# An antibody Fv against a helix-turn-helix protein from Dickeya

## The starting interface

The starting design was an antibody Fv that sat across several helices and their adjoining loops in a helix-turn-helix domain-containing protein from Dickeya. All structures and changes in binding described here were computed, and none was confirmed by experiment.

Target sequence, possibly a single domain of the protein: MKFHDDIVMDLKKWIASNLSEKIVIDVISERSGYSKWYVQRLFRKVTGITLATYVRQQRLSKASCELINTNHTIAYIALQNGFADQQTFHRVFARYYKQAPSKWRKNQSAGRG

Starting design: VH: QVQLQESGPGLVAPSQSLSITCTVSGFSLTFYPVNWVRQPPGKGLEWLGMIRVDGSTSYNSALKSRLSISKDNSKSQVFLKMNSLHTDDTARYYCARGSFFYLNYWGQGTTLTVSS VL: DIVLTQSPASLSASVGETVTITCRASGNLYNDLAWYQQKQGKSPQLLVYSASSLEDGVPSRFSGSGSGTQYSLKINSLQPEDFGSYYCQHISNGILTFGGGTKLEIK

Predicted starting complex, target first:
């Protein structure tokens, strides 16, 4: 349905622009009047993946770029990308990229050209 | 194309009630919440309240006792009611819709003057 | 409820100048802050959402920045059409809050 696609596109835009928000589903539900269950179902129906998976993937992708392109501390990058603390970020990042954030930064910024 | 249009009485006496209608097109009230915002002459924007897709409402706490927002999904209309009008309620009244998080669609607004 | 404090309340500037308007929040906004422009006699229009994202069609001379409780709108190389009023906005717990506004006038 056209309105379902429009809603999910708006959600993806907002999520991509608000990755520091810790409770994405609660904010969406509170502002819209959709139940949390309906938001998650709608998002999965339109995109094929869960809202939580989308948010996590977006946060990790942004953080991986920031590790390479900036001199910000890992703690700062974790906070700016919506992780509760550096330890949680480290664990989730390492699981996804198979490297610790510090090693990712070191390997990618080694100056290979 | 998303559009919102306010219509109201224009001029109302003090102590009476205001009723303004926001007619929407290009989207469904079952998918997006709608907000009411007013602006007294020469002053800033003041949020009045919102109605969500499920019909639940939130109101500006200073005005809550005098405000009521309702909607008719089938008519694509949102209604603002305000009781016990004062001259300080003279303002331009807007309805606005957003992507849940910010207001990127606004009506032209309708002016209410409260004067004896 | 979140309180948004804008400064300055008014600002005079010339075409070609660069100006910065600030919005301070009483609590962390998690970058969920919008900026609106309102020209005299017209409806507000969204300029910036999520602190730094430009709405489609907004000139690149506008930029938003900030985090936590402090946010800014910067306008590089002012044009005649940029004069008007500017408002920041946040919503949390069902309550939408506007800043008090900044009136930008031609010098």
């Amino acid at each position: 349905m056209k309105f379902h696609d429009d809603i999910v596109m708006d959600l993806k835009k907002w999520i991509a622009s608000n990755l520091s928000e810790k409770i994405v589903i609660d904010v969406i539900s509170e502002r819209s009047g959709y139940s949390k269950w309906y938001v998650q179902r709608l998002f999965r129906k339109v995109t094929g993946i869960t809202l939580a998976t989308y948010v996590r993937q977006q946060r990790l992708s942004k953080a991986s770029c920031e590790l390479i392109n900036t001199n910000h501390t890992i703690a700062y990058i974790a906070l700016q990308n919506g992780f509760a603390d550096q330890q949680t970020f480290h664990r989730v990042f390492a699981r996804y990229y198979k490297q610790a954030p510090s090693k990712w930064r070191k390997n990618q910024s080694a100056g290979r050209g | 194309q998303v559009q919102l249009q306010e219509s109201g009485p224009g001029l109302v006496a003090p102590s009476q009630s205001l009723s303004i209608t926001c007619t929407v097109s290009g989207f469904s009230l079952t998918f997006y919440p709608v907000n009411w915002v007013r602006q007294p002459p020469g002053k800033g924007l003041e949020w009045l309240g919102m109605i969500r897709v499920d019909g639940s409402t939130s109101y500006n706490s200073a005005l809550k006792s005098r405000l009521s927002i309702s909607k008719d999904n089938s008519k694509s209309q949102v209604f603002l009611k305000m009781n016990s009008l004062h001259t300080d309620d003279t303002a331009r009244y807007y309805c606005a819709r957003g992507s849940f998080f910010y207001l990127n669609y606004w009506g032209q607004g309708t002016t209410l003057t409260v004067s004896s | 409820d979140i309180v948004l404090t804008q400064s300055p309340a008014s600002l005079s500037a010339s075409v070609g100048e660069t100006v910065t308007i600030t919005c301070r929040a009483s609590g962390n906004l998690y970058n969920d802050l919008a900026w609106y422009q309102q020209k005299q006699g017209k409806s507000p229009q969204l300029l910036v959402y999520s602190a730094s994202s430009l709405e489609d069609g907004v000139p690149s001379r506008f930029s938003g920045s900030g985090s936590g409780t402090q946010y800014s709108l910067k306008i590089n190389s002012l044009q005649p059409e940029d004069f008007g009023s500017y408002y920041c906005q946040h919503i949390s717990n069902g309550i939408l809050t506007f800043g008090g506004g900044t009136k930008l006038e031609i010098k």

Residues are numbered sequentially along each chain, not by an antibody scheme. Heavy-chain Phe31 and Tyr32 lay against the helix bearing target Ile7, while heavy-chain Arg52, Val53 and Asp54 met the target's Ser32–Tyr34 loop. From CDR-H3, Phe100 and Phe101 reached a hydrophobic patch around target Leu11. The light chain made mostly polar contacts with target Ser17, Asn18, Glu30 and Arg31. Each step was made on, and compared with, the working design, meaning the best one up to that point.

## The light-chain rim and the aromatic contacts

The first step was light-chain Tyr30Arg, at a CDR-L1 tyrosine that only grazed target Asn18, Ser20 and Glu21. The substitution was predicted to improve binding and entered the working design. The arginine merely brushed target Asn18, so direct contacts did not explain the gain, though a positive charge near target Glu21 may have helped.

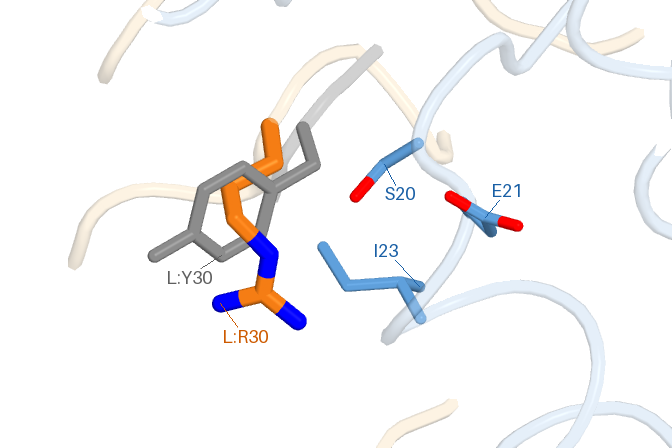
Light-chain Tyr30Arg near target Ser20, Glu21 and Ile23, with the old side chain in gray, the new one in orange and target residues in blue. The close-ups each come from a single predicted structure, whose polar contacts are dashed; the text goes by what most predictions agree on, which may be fewer bonds.

Heavy-chain Phe101Leu replaced a ring that packed against target Leu11, Trp14, Val27, Ile28 and Arg31. This variant underperformed in silico and was set aside. Leucine reached target Trp14, Arg31 and Ser32, the pose shifted, and heavy-chain Phe31 lost its hold on target Ile7 and Tyr34. With the surrounding residues unchanged, the smaller side chain probably filled the patch less well.

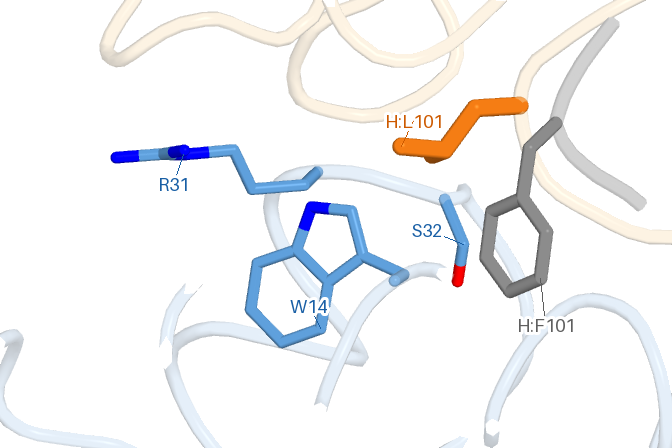
Heavy-chain Phe101Leu with target Trp14, Arg31 and Ser32, the old binder superimposed on the new pose.

The next step combined heavy-chain Tyr32Arg + Tyr102Phe with light-chain Tyr49His. Heavy-chain Tyr32 had packed on target Ile7 and hydrogen-bonded to Asp10, Tyr102 had rested on target Trp14, and the light-chain tyrosine had skimmed target Lys13 and Ser17. The combination was predicted to impair binding and was dropped. The new arginine kept the Ile7 contact and formed a salt bridge with Asp10, but the phenylalanine had no steady contact and the histidine hardly reached Ser17. Lost packing on Trp14 may have mattered, although no substitution was tested alone.

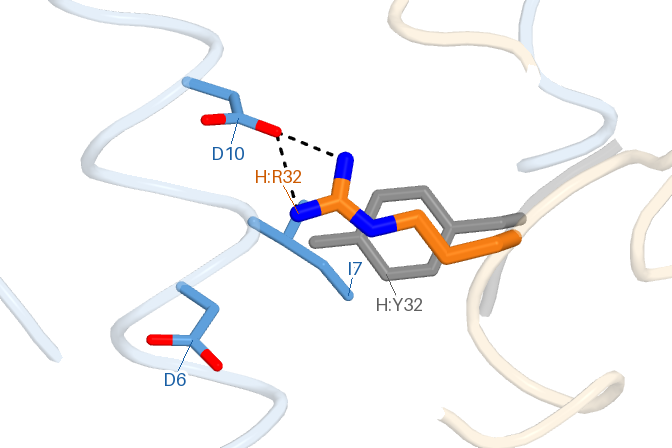
Heavy-chain Tyr32Arg beside target Asp6, Ile7 and Asp10.

Heavy-chain Val53Ile + Phe101Leu paired the removal of the CDR-H3 ring with a change to a valine that packed on target Gly33 and Tyr34 and shared a backbone hydrogen bond with Ser32. The result was expected to be a weaker binder and was not kept. Isoleucine met target Tyr38 in place of the loop, while leucine again missed target Leu11, Val27 and Ile28. Phe101Leu alone had already done worse, so the isoleucine could not be blamed.

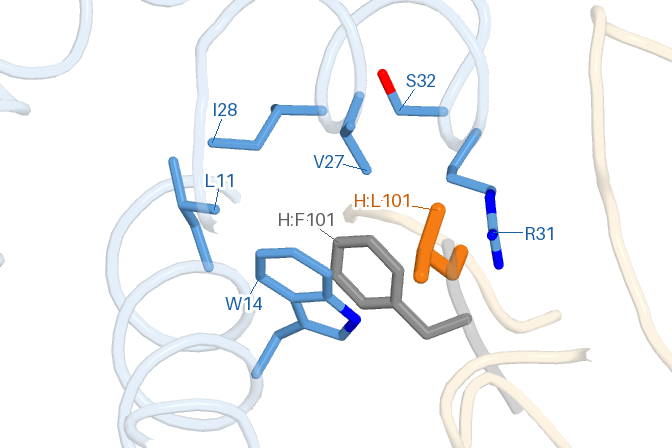
Heavy-chain Phe101Leu among target Leu11, Trp14, Val27, Ile28, Arg31 and Ser32.

Heavy-chain Arg52Tyr + Phe100Lys were then made with light-chain Tyr49Lys, the last at a lightly engaged framework position. Arg52 had hydrogen-bonded to the backbone of target Glu30 and lain against Ser32 and Gly33, and Phe100 had packed on target Ile7, Leu11, Ser32 and Tyr34. The variant underperformed severely in silico and was discarded. It could not be placed reliably on the target. A lysine in a hydrophobic site is a plausible cause, but so is the loss of the arginine.

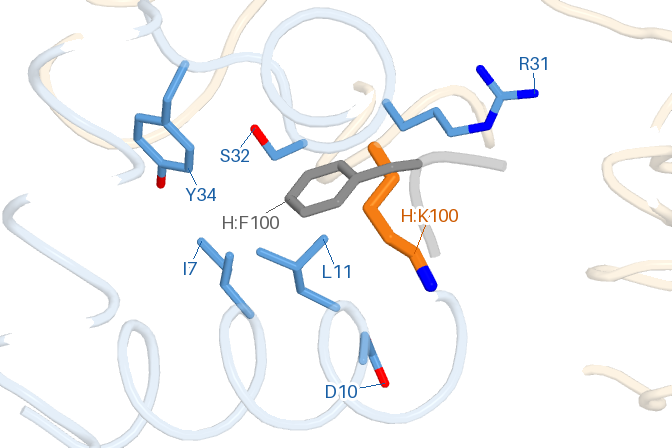
Heavy-chain Phe100Lys with target Ile7, Asp10, Leu11, Arg31, Ser32 and Tyr34.

Heavy-chain Phe31Asp altered the CDR-H1 residue that covered target Phe3, His4 and Ile7 and made a backbone hydrogen bond to Tyr34. It was predicted to impair binding, so the phenylalanine stayed. Aspartate made only glancing contact with target Ile7 and Tyr38, and the pose moved. A short, charged side chain was probably a poor cover for this largely nonpolar surface.

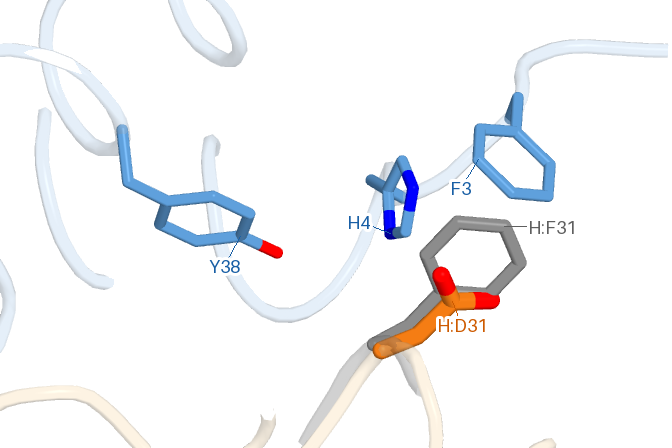
Heavy-chain Phe31Asp with target Phe3, His4 and Tyr38, the old binder superimposed on the new pose.

## Around CDR-L2

Light-chain Ser50Ala removed the hydroxyl from a residue that packed on target Ser17 and hydrogen-bonded to Asn18. Predicted binding was essentially unchanged, and the serine was retained. Alanine preserved the packing but not the hydrogen bond, and heavy-chain Tyr32 also lost its bond to target Asp10. Neither bond seemed to contribute much, perhaps because water could replace them.

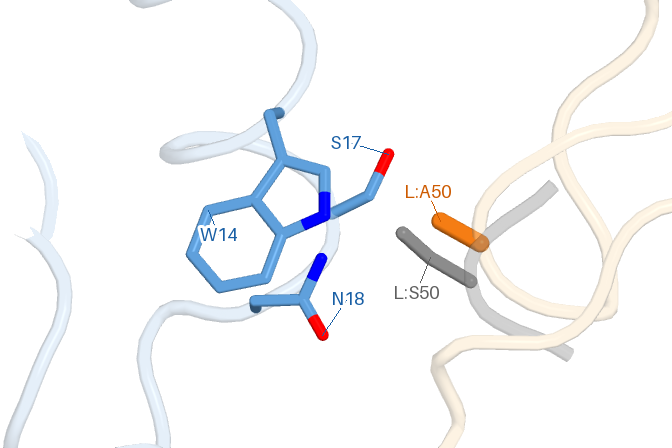
Light-chain Ser50Ala beside target Trp14, Ser17 and Asn18.

Light-chain Tyr49Arg returned to the tyrosine at the fringe of target Lys13 and Ser17. It performed about as well as the working design in silico and was not adopted. Arginine formed a salt bridge with target Asp10 but also lay against the like-charged Lys13, and the shifted pose cost heavy-chain Phe31 some contacts. These gains and losses may have cancelled.

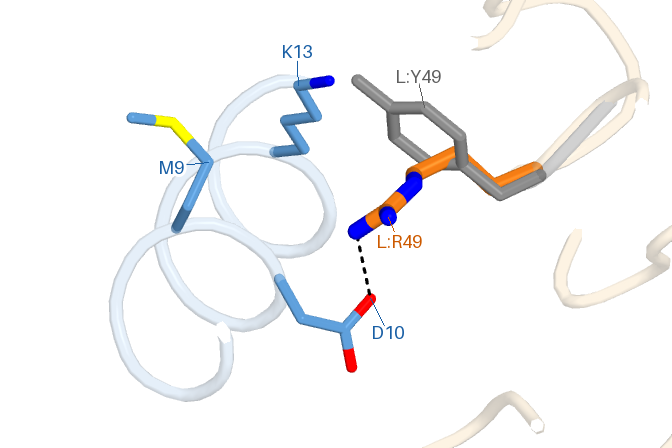
Light-chain Tyr49Arg with target Met9, Asp10 and Lys13, the old binder superimposed on the new pose.

## Along the target's Ser32–Tyr34 loop

Heavy-chain Thr30Gln + Phe101Leu changed a threonine in faint contact with target Tyr34, along with the ring on the Leu11 patch. This design was expected to be a much weaker binder and was abandoned. Glutamine found no stable partner, and leucine sat as it had in the earlier variants. The drop was larger than with Phe101Leu alone, which suggested a cost from the glutamine that the contacts did not explain.

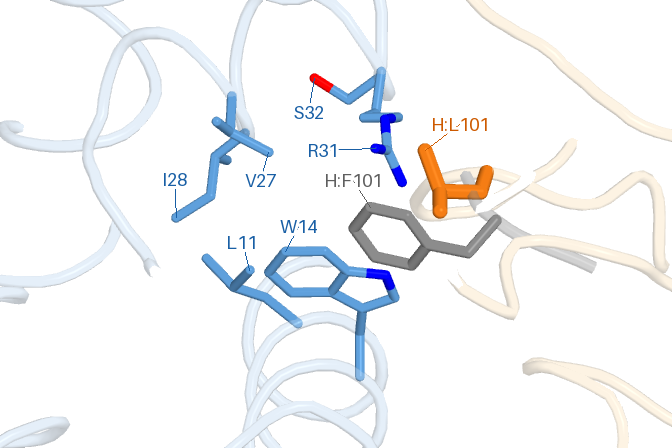
Heavy-chain Phe101Leu with target Leu11, Trp14, Val27, Ile28, Arg31 and Ser32.

In heavy-chain Asp54Gln, the original residue had packed on target Gly33. The variant underperformed in silico, leaving the working design as it was. Glutamine scarcely touched the glycine, so the shorter aspartate may have fitted the loop more closely, though its charge could also have counted.

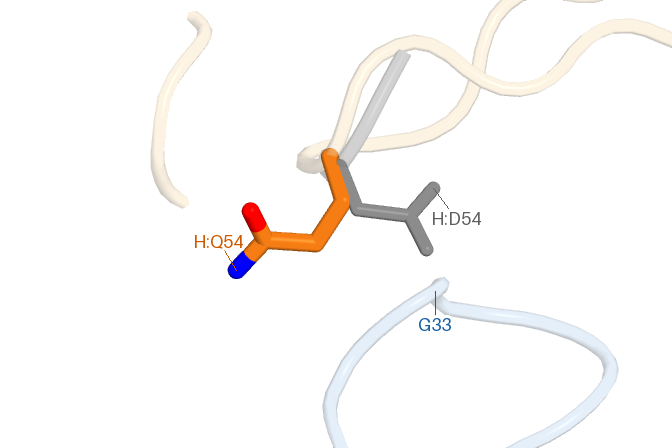
Heavy-chain Asp54Gln beside target Gly33.

Heavy-chain Arg52Ser + light-chain Ile91Glu changed the arginine beside target Glu30 and an isoleucine that packed on target Arg31 and bonded to it through the backbone. Together they were predicted to impair binding greatly and were rejected. No dependable pose emerged. Losing a positive charge and adding a negative one near Glu30 may have been unfavorable, but the effects could not be separated.

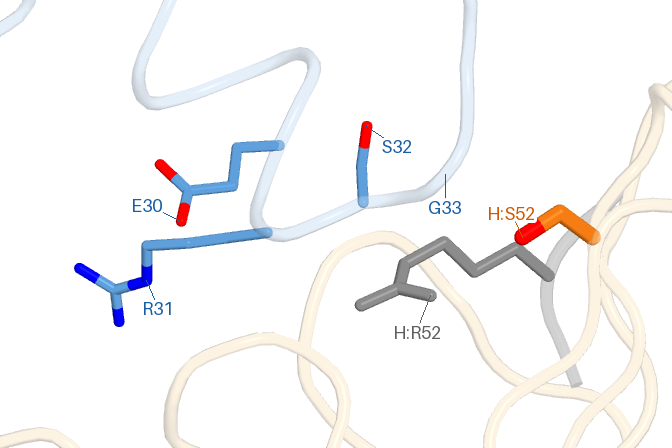
Heavy-chain Arg52Ser with target Glu30, Arg31, Ser32 and Gly33.

Heavy-chain Arg52Asp reversed the charge of that same arginine, with no other change. A far weaker binder was expected, and Arg52 was kept. Again the complex had no trustworthy arrangement. Since tyrosine and serine had accompanied similar losses, this position probably needed arginine's reach or charge, and aspartate may also have repelled target Glu30.

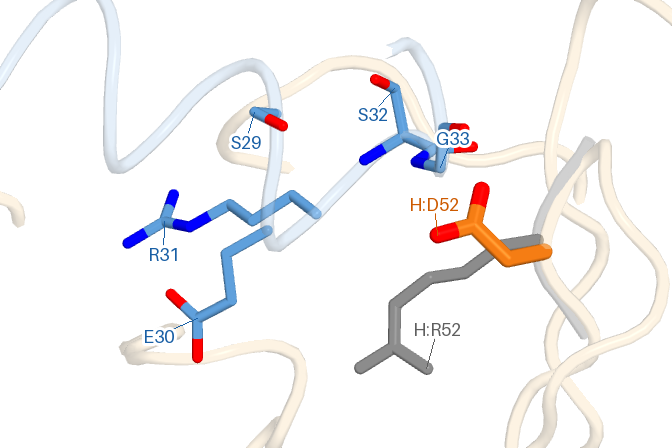
Heavy-chain Arg52Asp, superimposed on the earlier design's pose, with target Ser29 to Gly33.

## CDR-H3 and its neighbors

Heavy-chain Phe101Leu + Tyr102Gly were combined with light-chain Asp32Ala. These substitutions removed both rings that touched target Trp14, as well as the aspartate's salt bridge to target Arg31. The variant outperformed the working design in silico and replaced it. Leucine now occupied a different site, against target Asp10, Lys13 and Trp14, while glycine made no lasting contact and alanine packed on target Arg31. Heavy-chain Phe100 gained target Val39, and Arg52 lost its bond to the target Glu30 backbone. The smaller neighbors may have let CDR-H3 settle in a way that suited leucine, but the credit belonged to the set.

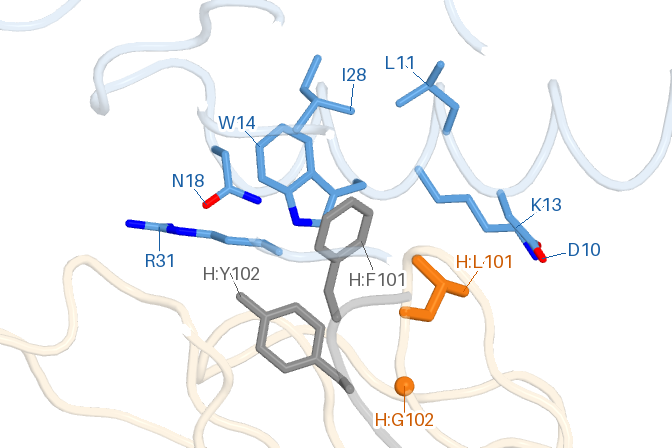
Heavy-chain Phe101Leu + Tyr102Gly with target Asp10, Leu11, Lys13, Trp14, Asn18, Ile28 and Arg31.

Light-chain Ala32Glu put an acid back where alanine lay against target Arg31. It was predicted to leave binding about the same, and alanine remained. Glutamate formed a salt bridge with Arg31 and both packed on and hydrogen-bonded to target Trp14, but heavy-chain Pro33 and Phe100 lost their contacts with target Tyr34 and Val39, respectively. The polar gains apparently did no more than offset the lost packing.

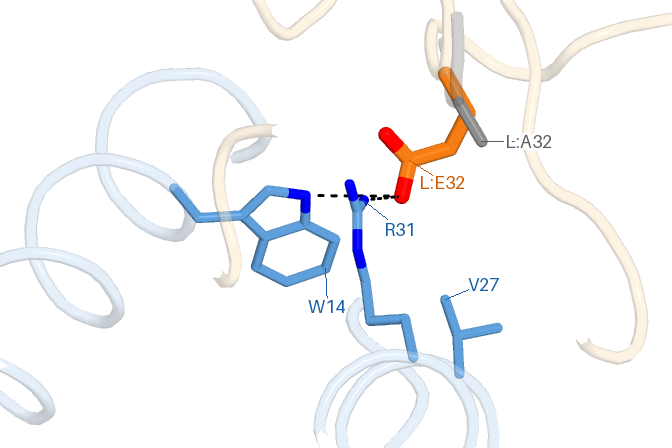
Light-chain Ala32Glu with target Trp14, Val27 and Arg31.

Heavy-chain Val53Ile + Gly98Leu enlarged a valine that by then packed only on target Tyr34, and a glycine without steady contact. The pair was predicted to improve binding and was carried forward. Isoleucine spanned target Tyr34 and Tyr38, and leucine lightly touched the target's Ser32–Tyr34 loop. Added nonpolar packing was a likely reason, although leucine might also have stiffened CDR-H3. Neither substitution was isolated, and Ile53 had earlier appeared in a design that underperformed.

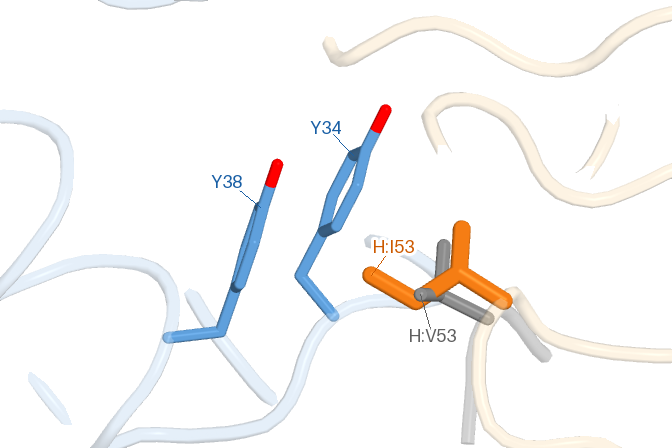
Heavy-chain Val53Ile against target Tyr34 and Tyr38.

Heavy-chain Leu101Phe was joined by light-chain Tyr49Trp + Asn93Arg. The leucine had packed on target Asp10, Lys13 and Trp14, the tyrosine on target Lys13, and the asparagine had shared a backbone hydrogen bond with target Glu30. The variant was level with the working design in silico and was not taken up. Phenylalanine touched the same residues as leucine, tryptophan extended to target Trp14 and Ser17, and arginine kept the backbone bond while packing on Glu30. However, light-chain Asn31 lost its hydrogen bonds to target Ser17 and Asn18, which may have offset the extra packing.

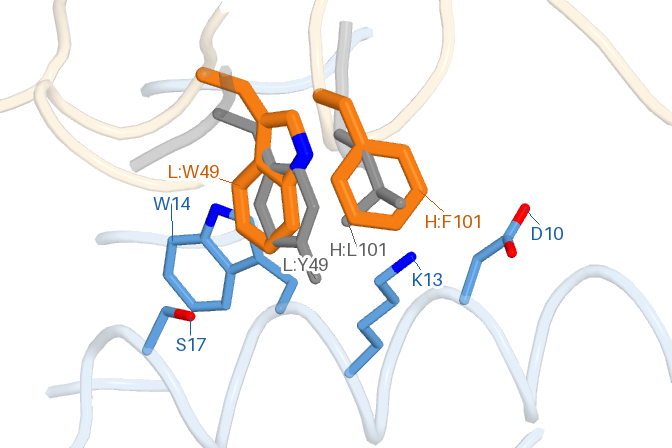
Heavy-chain Leu101Phe + light-chain Tyr49Trp with target Asp10, Lys13, Trp14 and Ser17.

## The resulting interface

The best design carried heavy-chain Val53Ile + Gly98Leu + Phe101Leu + Tyr102Gly and light-chain Tyr30Arg + Asp32Ala. It was expected to be a far stronger binder than the starting design, and its interface was modelled with confidence.

Final design: VH: QVQLQESGPGLVAPSQSLSITCTVSGFSLTFYPVNWVRQPPGKGLEWLGMIRIDGSTSYNSALKSRLSISKDNSKSQVFLKMNSLHTDDTARYYCARLSFLGLNYWGQGTTLTVSS VL: DIVLTQSPASLSASVGETVTITCRASGNLRNALAWYQQKQGKSPQLLVYSASSLEDGVPSRFSGSGSGTQYSLKINSLQPEDFGSYYCQHISNGILTFGGGTKLEIK

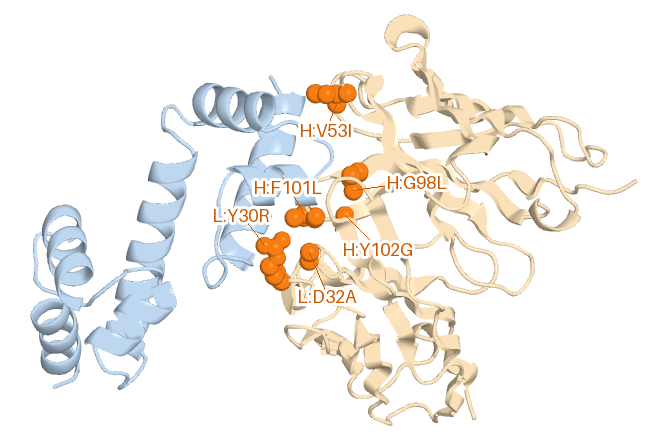
The whole final complex, with the target in pale blue, the binder in pale orange and the side chains that differ from the start as orange spheres.

The predictions favored a hydrophobic core with a polar rim. On the heavy chain, that meant aromatic Phe31 over target Phe3, His4 and Ile7, and Phe100 among target Ile7, Leu11, Ile28, Tyr34 and Val39. Along the target's Ser32–Tyr34 loop, they favored heavy-chain Arg52 and Asp54, with a branched nonpolar residue at position 53 facing target Tyr34 and Tyr38. Heavy-chain position 101 suited a hydrophobic side chain against target Trp14, but leucine did well only alongside heavy-chain Gly102 and light-chain Ala32.

At the rim, light-chain Arg30 was favored and ended in a salt bridge with target Glu30, while light-chain positions 32, 49 and 50 tolerated some variation. The predictions argued against replacing heavy-chain Arg52, putting an acid at heavy-chain position 31, or shrinking heavy-chain Phe101 on its own, and less certainly against a charge at heavy-chain position 100. Salt bridges added at the expense of packing brought no predicted gain.